# Editing a nanobody against a DUF6922 domain-containing protein

The target is a DUF6922 domain-containing protein from Bellilinea, possibly a single domain of it.

Target sequence: MTNSDRTGLPEFLRSLFWDVDFNRLNWDAHREYIAGRILESGNWNAIRWLRTTWGDDALRAYLLSRKGRGLSPPQLRYWQVVLNLPSDEVDVWIARLKTGIWEKRISG

Starting nanobody, numbered sequentially rather than by an antibody scheme: QVQLQESGGGLVQAGGSLRLSCVASGRTLSGSANVWFRQAPGKERKFVAAIKGSNTYYAESVKGRFTISRDNAKNTVHLQMNSLKPEDTAVYYCHSVKFNGTDDYWGKGTQVTVSS

Predicted starting complex, target first:
């Protein structure tokens, strides 16, 4: 723990970051990249680590600033409950995902 | 020590109903957000429904068919599932979470199988 985690990520996250050099990832330098991957594809251990490490206030601000991009409607409902996200905003994000993703895939 | 135990799963025909229960010990469920998830074989767990205080939340795929409720006297959360479809087939998990991020618990799950 202490030797590998001073400036690096817990080893159990390695499989989630298969497409980069995991040993060069650093929480302090890459927070939004790491958080985005964990929120999109992380298992529950990764999610718990993220909540403990960054805190719910930072996670709430992150999701609000990105308007929920990268998450599915079921994921957005879960985070709405846990992080107390405004219902009117989450409803808009989910509606936009159904329309915007389809239109983006077709037109672009 | 907190333990969550689901019950009420089983095999049911499409169009049928089931009522799931999650009983907690070691924690009062009224002081937490209480969430049902489901996991189909080979898929990740997906949010189904939640209750927090008097507020209820539903995944779009179950809205109007499923109802979550809590019986504080029995420290139990229920999921009433009506108009069941084969795509509702999954293991259903009870999840209890506080807002601090370090205090969450999962049940062992109960199998729901909806045949066509």
């Amino acid at each position: 723990m202490t030797n590998s985690d001073r400036t690096g990520l817990p080893e159990f996250l390695r499989s989630l970051f298969w497409d980069v050099d995991f040993n060069r990832l650093n929480w302090d330098a890459h927070r939004e990249y790491i958080a985005g991957r964990i929120l999109e594809s992380g298992n529950w251990n990764a999610i718990r680590w993220l909540r403990t490490t960054w805190g719910d206030d930072a996670l709430r601000a992150y999701l609000l600033s990105r308007k929920g991009r990268g998450l599915s409607p079921p994921q957005l409902r879960y985070w709405q409950v846990v992080l107390n996200l405004p219902s009117d905003e989450v409803d808009v994000w989910i509606a936009r995902l159904k329309t915007g993703i389809w239109e983006k895939r077709i037109s672009g | 020590q907190v333990q969550l135990q689901e019950s009420g799963g089983g095999l049911v025909q499409a169009g049928g109903s089931l009522r799931l229960s999650c009983v907690a010990s070691g924690r009062t469920l009224s002081g937490s957000a209480n969430v049902w998830f489901r996991q189909a074989p080979g898929k990740e767990r997906k949010f189904v429904a939640a209750i927090k205080g008097s507020n209820t939340y539903y995944a779009e795929s179950v809205k109007g068919r499923f109802t979550i409720s809590r019986d504080n006297a029995k420290n139990t959360v229920h999921l009433q599932m009506n108009s069941l479809k084969p795509e509702d087939t999954a293991v259903y998990y009870c999840h209890s979470v506080k807002f601090n991020g370090t205090d969450d618990y999962w049940g062992k799950g109960t199998q729901v199988t909806v045949s066509s």

All structures here are computed, as is every judgment of whether an edit strengthens, weakens or preserves binding; nothing is measured.

## Tyr57→His + Asn100→Thr

Binder Tyr57, in CDR2, rests against target Gln80 and Val81, while Asn100, in CDR3, only grazes target Arg51 and Asp56. The predicted effect of editing both is strongly negative. No reliable complex emerges, so the starting design remains the running best. The smaller, more polar histidine may cover Val81 poorly, but the threonine could also be responsible.

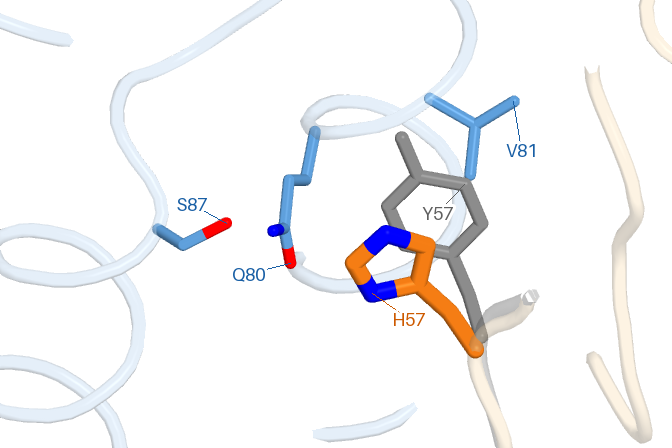
Tyr57→His is overlaid on the earlier pose near target Gln80, Val81 and Ser87, with the old side chain gray, the new one orange and target residues blue. These views use one predicted model apiece and draw its polar contacts as dashes; the description keeps to bonds found in a majority of the models.

## Val97→Ala + Phe99→Tyr

Both CDR3 residues make only glancing contacts: Val97 with target Arg51, Tyr78 and Val82, and Phe99 with target Arg51, Asp56 and Val82. This mutant has higher predicted affinity and becomes the running best.

Ala97 remains peripheral, but Tyr99 packs against target Asp56 and Leu83 and hydrogen-bonds to target Asp57. Binder Thr102 loses its contact with target Thr52. A ring tipped with a hydroxyl plausibly suits this mixed hydrophobic and acidic patch, although the two edits are not separated.

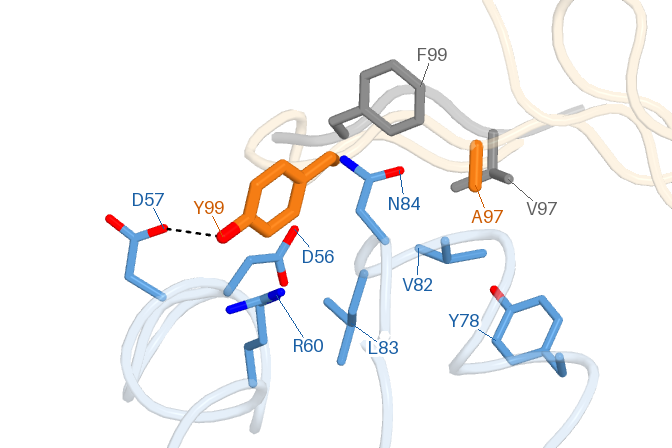
Val97→Ala and Phe99→Tyr are shown with target Asp56, Asp57, Tyr78, Val82 and Leu83.

## Lys98→Arg + Gly101→Asp

In CDR3, the backbone of Lys98 hydrogen-bonds to target Arg51, and Gly101 brushes target Arg51 and Asp56. According to the prediction, these edits make the binder better at holding the target, and both are carried forward.

Arg98 keeps the backbone bond, and Asp101 adds its own to Arg51. Binder Ala33 now meets target Val81 and Val82, and Thr102 regains target Thr52. Since the edited residues bond through their backbones, the benefit may come from loop shape rather than charge pairing.

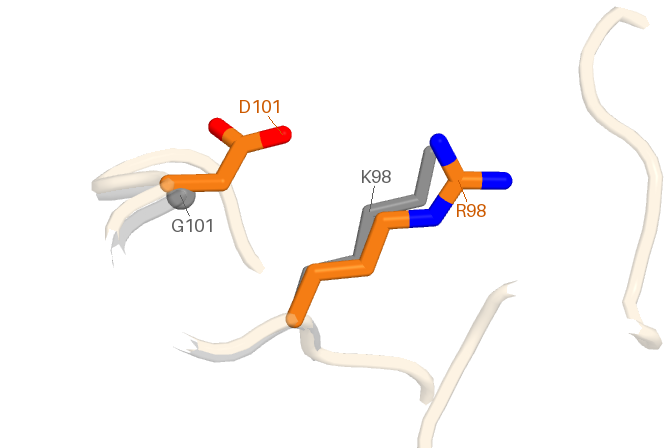
Lys98→Arg and Gly101→Asp are shown with no target residue near enough to draw.

## Lys52→Arg

Lys52, in CDR2, lies against target Val81 and hydrogen-bonds to its backbone and to target Asn84. With arginine in place, the modelled binder engages the target better, and this mutant becomes the running best.

Arg52 keeps both Val81 interactions and packs against Asn84 instead of bonding to it. Binder Tyr57 gains a contact with target Arg77 and a hydrogen bond to Gln80, while Tyr99 forms a backbone-to-backbone bond with target Val82. The broad guanidinium group probably fits this helix end better, helping other residues settle.

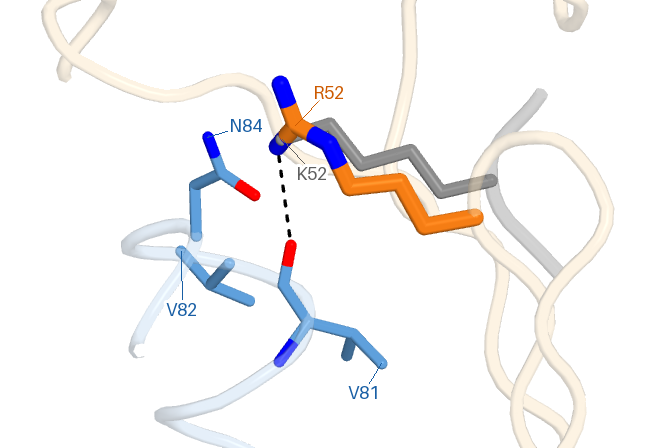
Lys52→Arg is shown beside target Val81, Val82 and Asn84.

## Arg52→Val + Arg98→Met

Binder Arg52 bonds to the backbone of target Val81 and touches Asn84; the backbone of Arg98 bonds to target Arg51. The computed effect on binding is strongly negative, and the running best stands. No dependable pose is found. Valine is short and has no side-chain donor, so it probably cannot replace Arg52, though methionine may add to the loss.

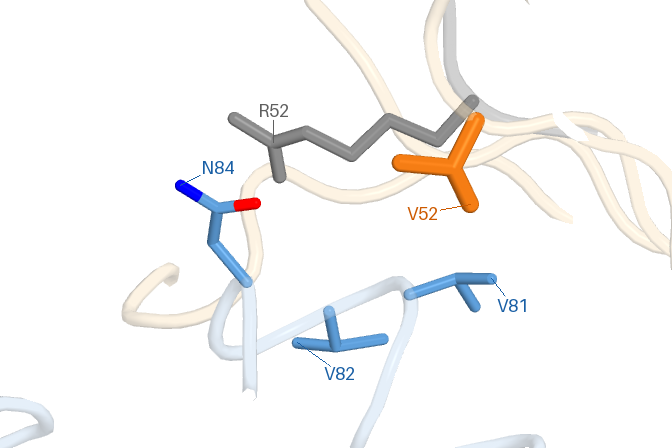
Arg52→Val is overlaid on the earlier pose near target Val81, Val82 and Asn84.

## Arg52→Thr + Tyr99→Ser

This mutant replaces Arg52, at target Val81 and Asn84, along with Tyr99, which lies against target Asp56, Arg60 and Leu83 and bonds to Asp57 and Val82. Predicted affinity is far lower, and neither edit is kept. The binder cannot be placed with confidence. Both new residues can hydrogen-bond, but they likely lack the reach and packing surface of those they replace.

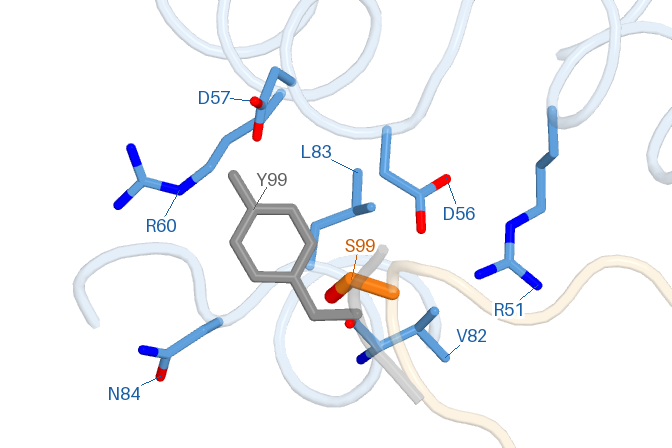
Tyr99→Ser is overlaid on the earlier pose near target Asp56, Asp57, Arg60 and Leu83.

## Asp104→Glu

Asp104, in CDR3, packs against target Arg48 and forms a salt bridge with it. According to the prediction, glutamate makes the binder much worse at holding the target, so aspartate stays.

The binder adopts a different pose, with Glu104 touching target Pro73 and pairing with Arg77. The charge is unchanged, suggesting that one extra methylene spoils the original geometry. A salt bridge elsewhere does not appear to compensate.

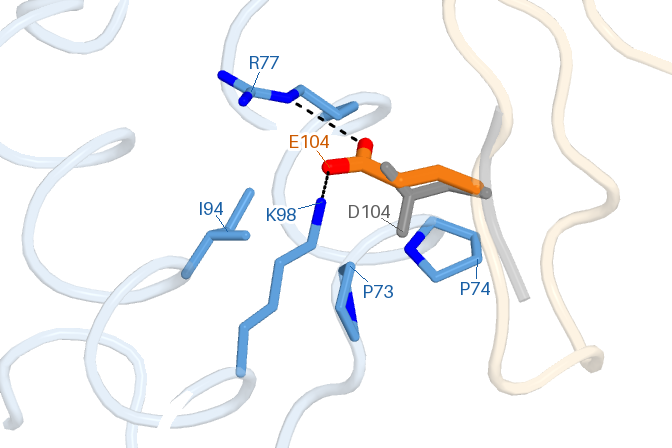
Asp104→Glu is shown in superimposed binders near target Pro73, Pro74 and Arg77.

## Asn100→Asp + Thr102→Ala

In CDR3, Asn100 hydrogen-bonds to target Asp57 and, through its backbone, to Asp56. Thr102 rests on target Arg51 and Thr52. With both edits in place, the target is predicted to be engaged far less well than by the running best, which is retained. No convincing complex results. Asp100 would bring negative charge up to two target aspartates, and Ala102 offers less packing surface; either could matter.

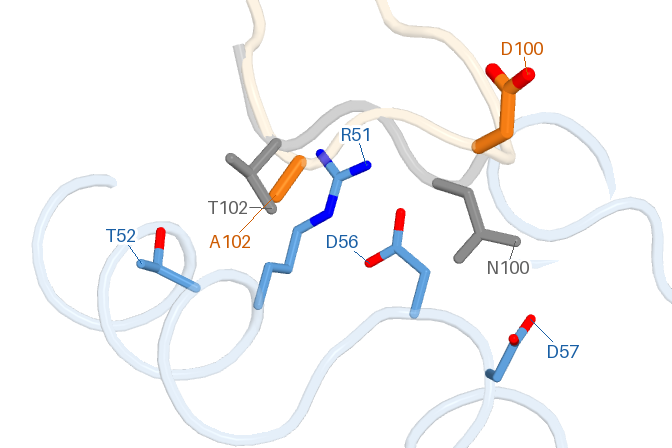
Asn100→Asp and Thr102→Ala are shown with target Arg51, Thr52, Asp56 and Asp57.

## Tyr57→Glu

Binder Tyr57 spans target Arg77, Gln80 and Val81 and hydrogen-bonds to Gln80. The predicted effect of glutamate on binding is negative, so tyrosine stays.

Glu57 preserves these contacts and even adds a salt bridge to Arg77, but binder Tyr99 loses its backbone bond with target Val82. An exposed ion pair competes with water and may be worth less than the ring's broad packing.

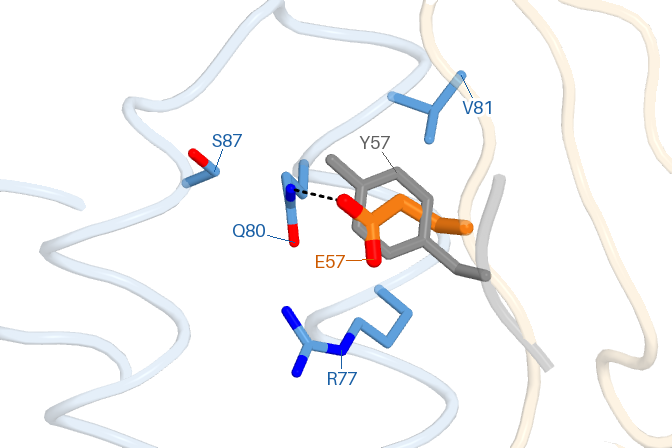
Tyr57→Glu is shown beside target Arg77, Gln80 and Val81.

## Ala50→Asn

Ala50, in CDR2, sits against target Val81. The asparagine mutant has much lower computed affinity and is set aside.

Asn50 still touches Val81, but binder Phe47 loses target Tyr78, Tyr99 loses its bond to target Val82, and Asn100 loses its bond to target Asp57. A larger, polar side chain in this hydrophobic spot probably nudges the partners out of alignment.

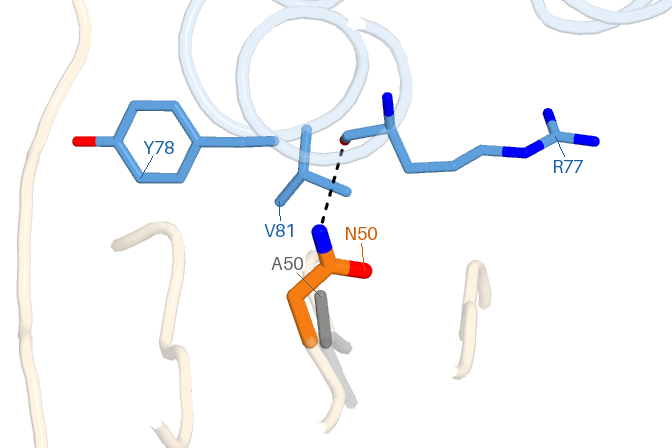
Ala50→Asn is shown beside target Arg77, Tyr78 and Val81.

## Arg98→Gly + Tyr99→Phe

Binder Arg98 bonds through its backbone to target Arg51, and Tyr99 reaches target Asp56, Asp57, Arg60, Val82 and Leu83. According to the prediction, the edited binder holds the target far less well, so the running best is unchanged.

Gly98 keeps the backbone bond. Phe99 retains much of the packing and the Val82 bond but loses Arg60, and neither it nor Asn100 bonds to Asp57. The missing hydroxyl is a plausible cause, as is a loop made more flexible by glycine.

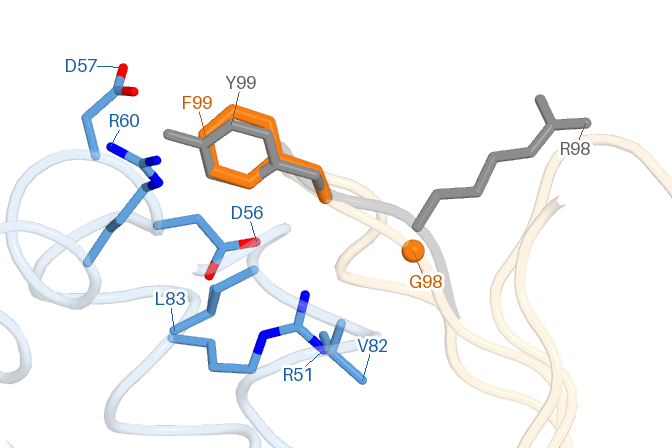
Arg98→Gly and Tyr99→Phe are shown with target Arg51, Asp56, Asp57, Arg60 and Leu83.

## Tyr57→Ser + Thr102→Gly

Binder Tyr57 covers target Arg77, Gln80 and Val81, while Thr102 contacts target Arg51 and Thr52. With these edits in place, modelled engagement is much poorer, and both are dropped. No trustworthy pose is obtained. Shortening the two side chains likely removes support from separate parts of the interface at once.

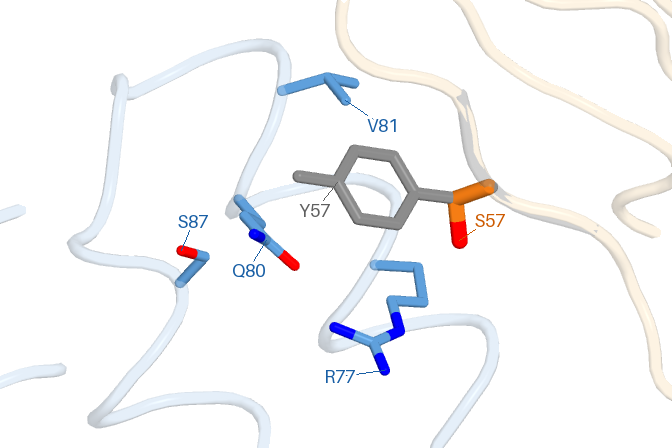
Tyr57→Ser is overlaid on the earlier pose near target Arg77, Gln80 and Val81.

## Arg98→Lys + Tyr99→His

These edits again concern Arg98, bonded to target Arg51, and Tyr99, bonded to target Asp57 and Val82. Their predicted effect on binding is strongly negative, and neither is adopted.

Lys98 keeps the backbone bond. His99 touches target Asp56 and Leu83 but loses Arg60 and both hydrogen bonds. Binder Tyr57 and Asn100 also lose their bonds to target Gln80 and Asp57, respectively. Histidine may be too short, although the return to lysine could contribute.

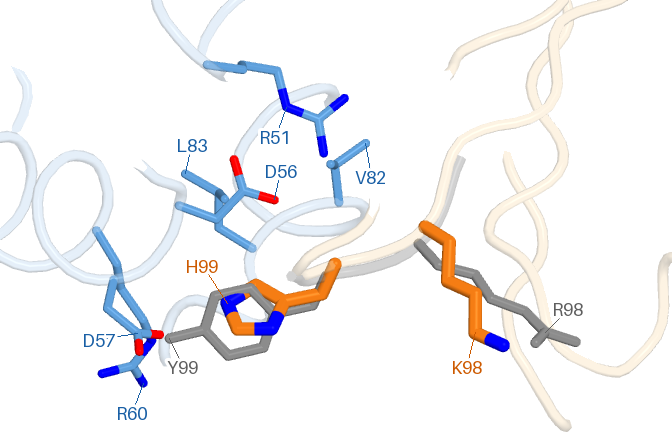
Arg98→Lys and Tyr99→His are shown with target Arg51, Asp56, Asp57, Val82 and Leu83.

## Tyr57→Leu + Ala97→Gly

Binder Tyr57 lies along target Arg77, Gln80 and Val81, and Ala97 now packs against target Val82. Expected affinity is far below that of the running best, which stays. The placement of this mutant is unreliable. Leucine cannot make the side-chain bond to Gln80, and glycine removes the methyl group facing Val82, so both edits are suspects.

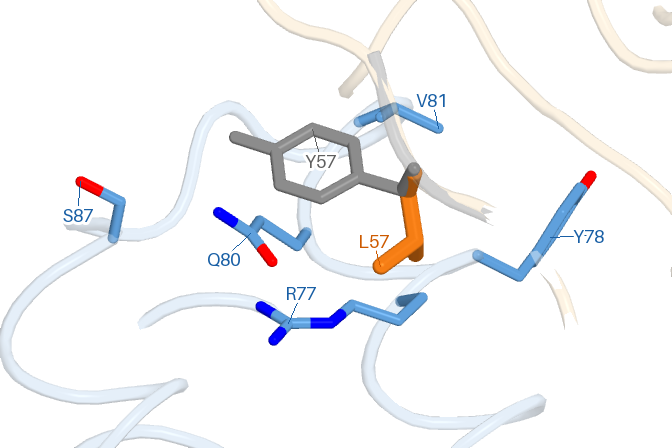
Tyr57→Leu is overlaid on the earlier pose near target Arg77, Tyr78, Gln80 and Val81.

## His95→Val

His95, at the base of CDR3, both packs against target Tyr78 and hydrogen-bonds to it. According to the prediction, valine makes the binder much worse at holding the target, so histidine is kept. No credible pose remains. Valine offers neither a ring nor a polar group, suggesting that Tyr78 needs more here than a small hydrophobic neighbour.

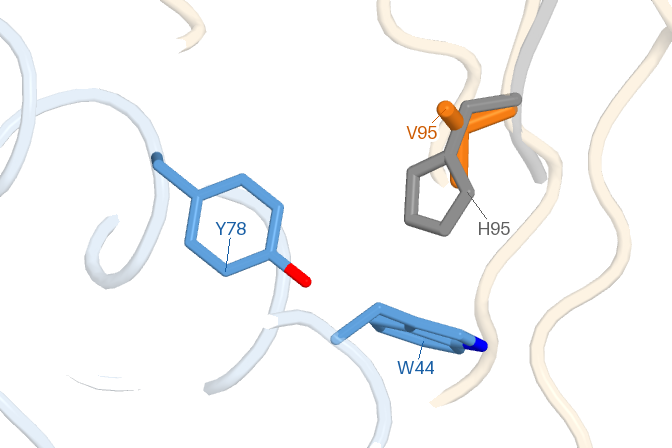
His95→Val is shown beside target Trp44 and Tyr78.

## Tyr57→Leu + Arg98→Glu

Binder Tyr57 bonds to target Gln80 and touches Arg77 and Val81; Arg98 makes its backbone bond to target Arg51. With this pair in place, predicted engagement is far weaker, and the running best stands. The complex is too uncertain to interpret. Leu57 is shared with an earlier unfavorable mutant, but neither case isolates it, and the charge reversal may disturb CDR3.

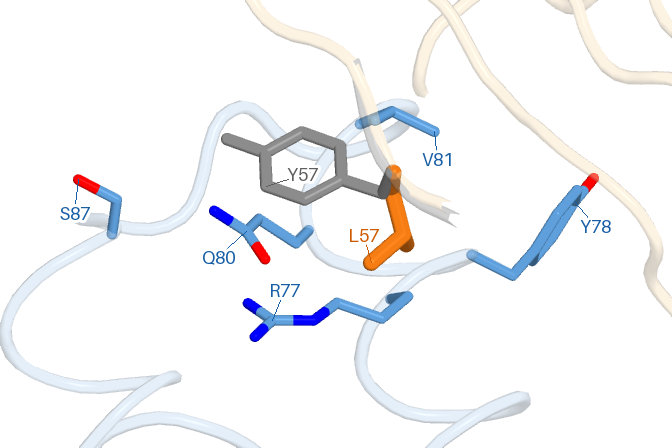
Tyr57→Leu is overlaid on the earlier pose beside target Arg77, Gln80, Val81 and Ser87.

## Ala33→Asp + Arg98→Val

Ala33, in CDR1, nestles against target Val81 and Val82, while the backbone of Arg98 holds target Arg51. The computed effect on binding is strongly negative, and the mutant is discarded. It yields no well-defined complex. Burying a carboxylate against two valines should be costly, and the branched Val98 might also reshape its loop.

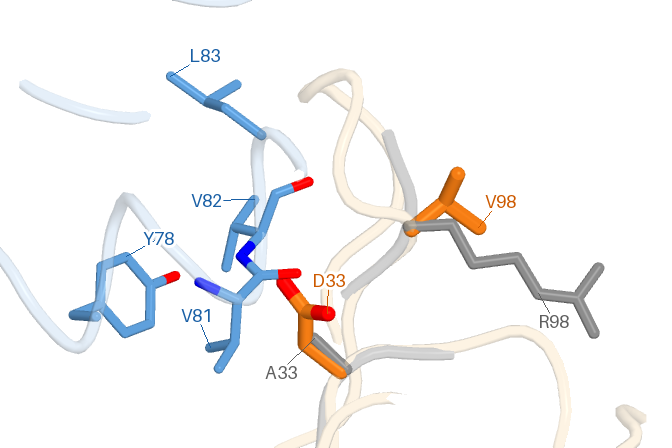
Ala33→Asp and Arg98→Val are overlaid on the earlier pose near target Tyr78, Val81, Val82 and Leu83.

## Tyr99→Asn

Binder Tyr99 packs against target Asp56, Arg60 and Leu83 and bonds to Asp57 and Val82. The asparagine mutant has far lower predicted affinity, so tyrosine stays. No reliable pose is found. This single edit shows that the position matters in its own right: a short polar side chain probably cannot cover Leu83 while reaching Asp57.

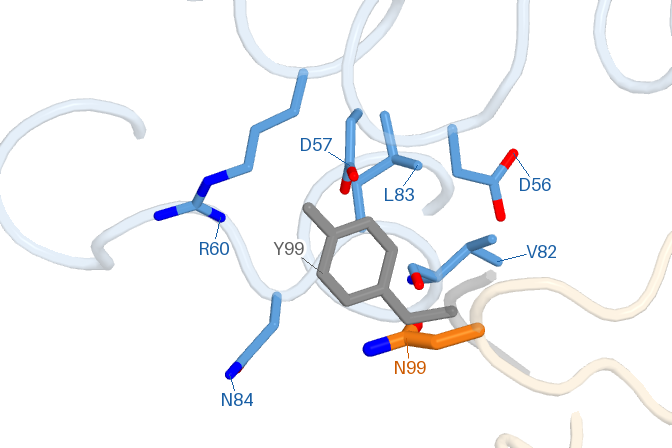
Tyr99→Asn is shown with target Asp56, Asp57, Arg60, Val82 and Leu83.

## The resulting design

The best design overall carries Lys52→Arg + Val97→Ala + Lys98→Arg + Phe99→Tyr + Gly101→Asp. It is predicted to bind far better than the starting nanobody, and its interface is modelled with confidence.

Final sequence: QVQLQESGGGLVQAGGSLRLSCVASGRTLSGSANVWFRQAPGKERKFVAAIRGSNTYYAESVKGRFTISRDNAKNTVHLQMNSLKPEDTAVYYCHSARYNDTDDYWGKGTQVTVSS

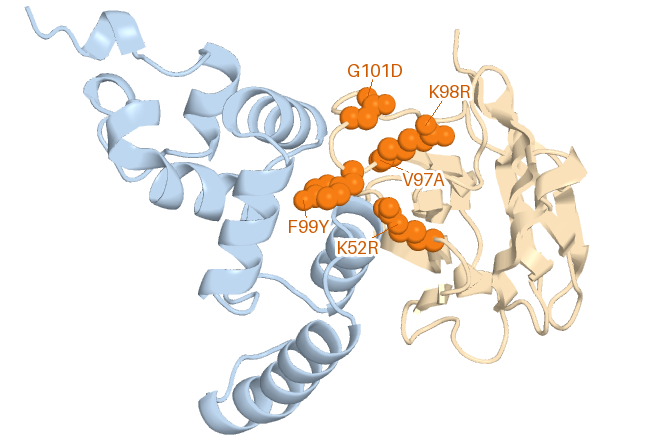
The final complex shows the target in pale blue, the binder in pale orange and side chains that differ from the start as orange spheres.

## What this target wants from a binder

The predictions favor close packing around target Tyr78, Val81 and Val82. Small, nonpolar Ala33, Ala50 and Ala97 face the valines, while His95 supplies a ring and a hydrogen bond to Tyr78. Binder Val35, Phe37, Phe47 and Trp106 extend the hydrophobic face across target Trp44, Pro74 and Tyr78, and binder Glu60 pairs with target Lys98, although none of these five is tested.

Around that core, the predictions favor side chains that both pack and hydrogen-bond: Arg52 at the backbone of target Val81, Tyr57 at target Gln80, and Tyr99 between target Leu83 and Asp57. The short acid Asp104 suits target Arg48. Binder Arg98, Asn100, Asp101 and Thr102 line target Arg51, Thr52, Asp56 and Asp57, largely through backbone bonds, but none is edited alone, so their side-chain preferences are less certain.

The predictions disfavor polar bulk against the target's valines, smaller replacements for Arg52, Tyr57, His95 or Tyr99, and a longer acid at binder position 104. A new salt bridge is not expected to help if it costs the surrounding fit.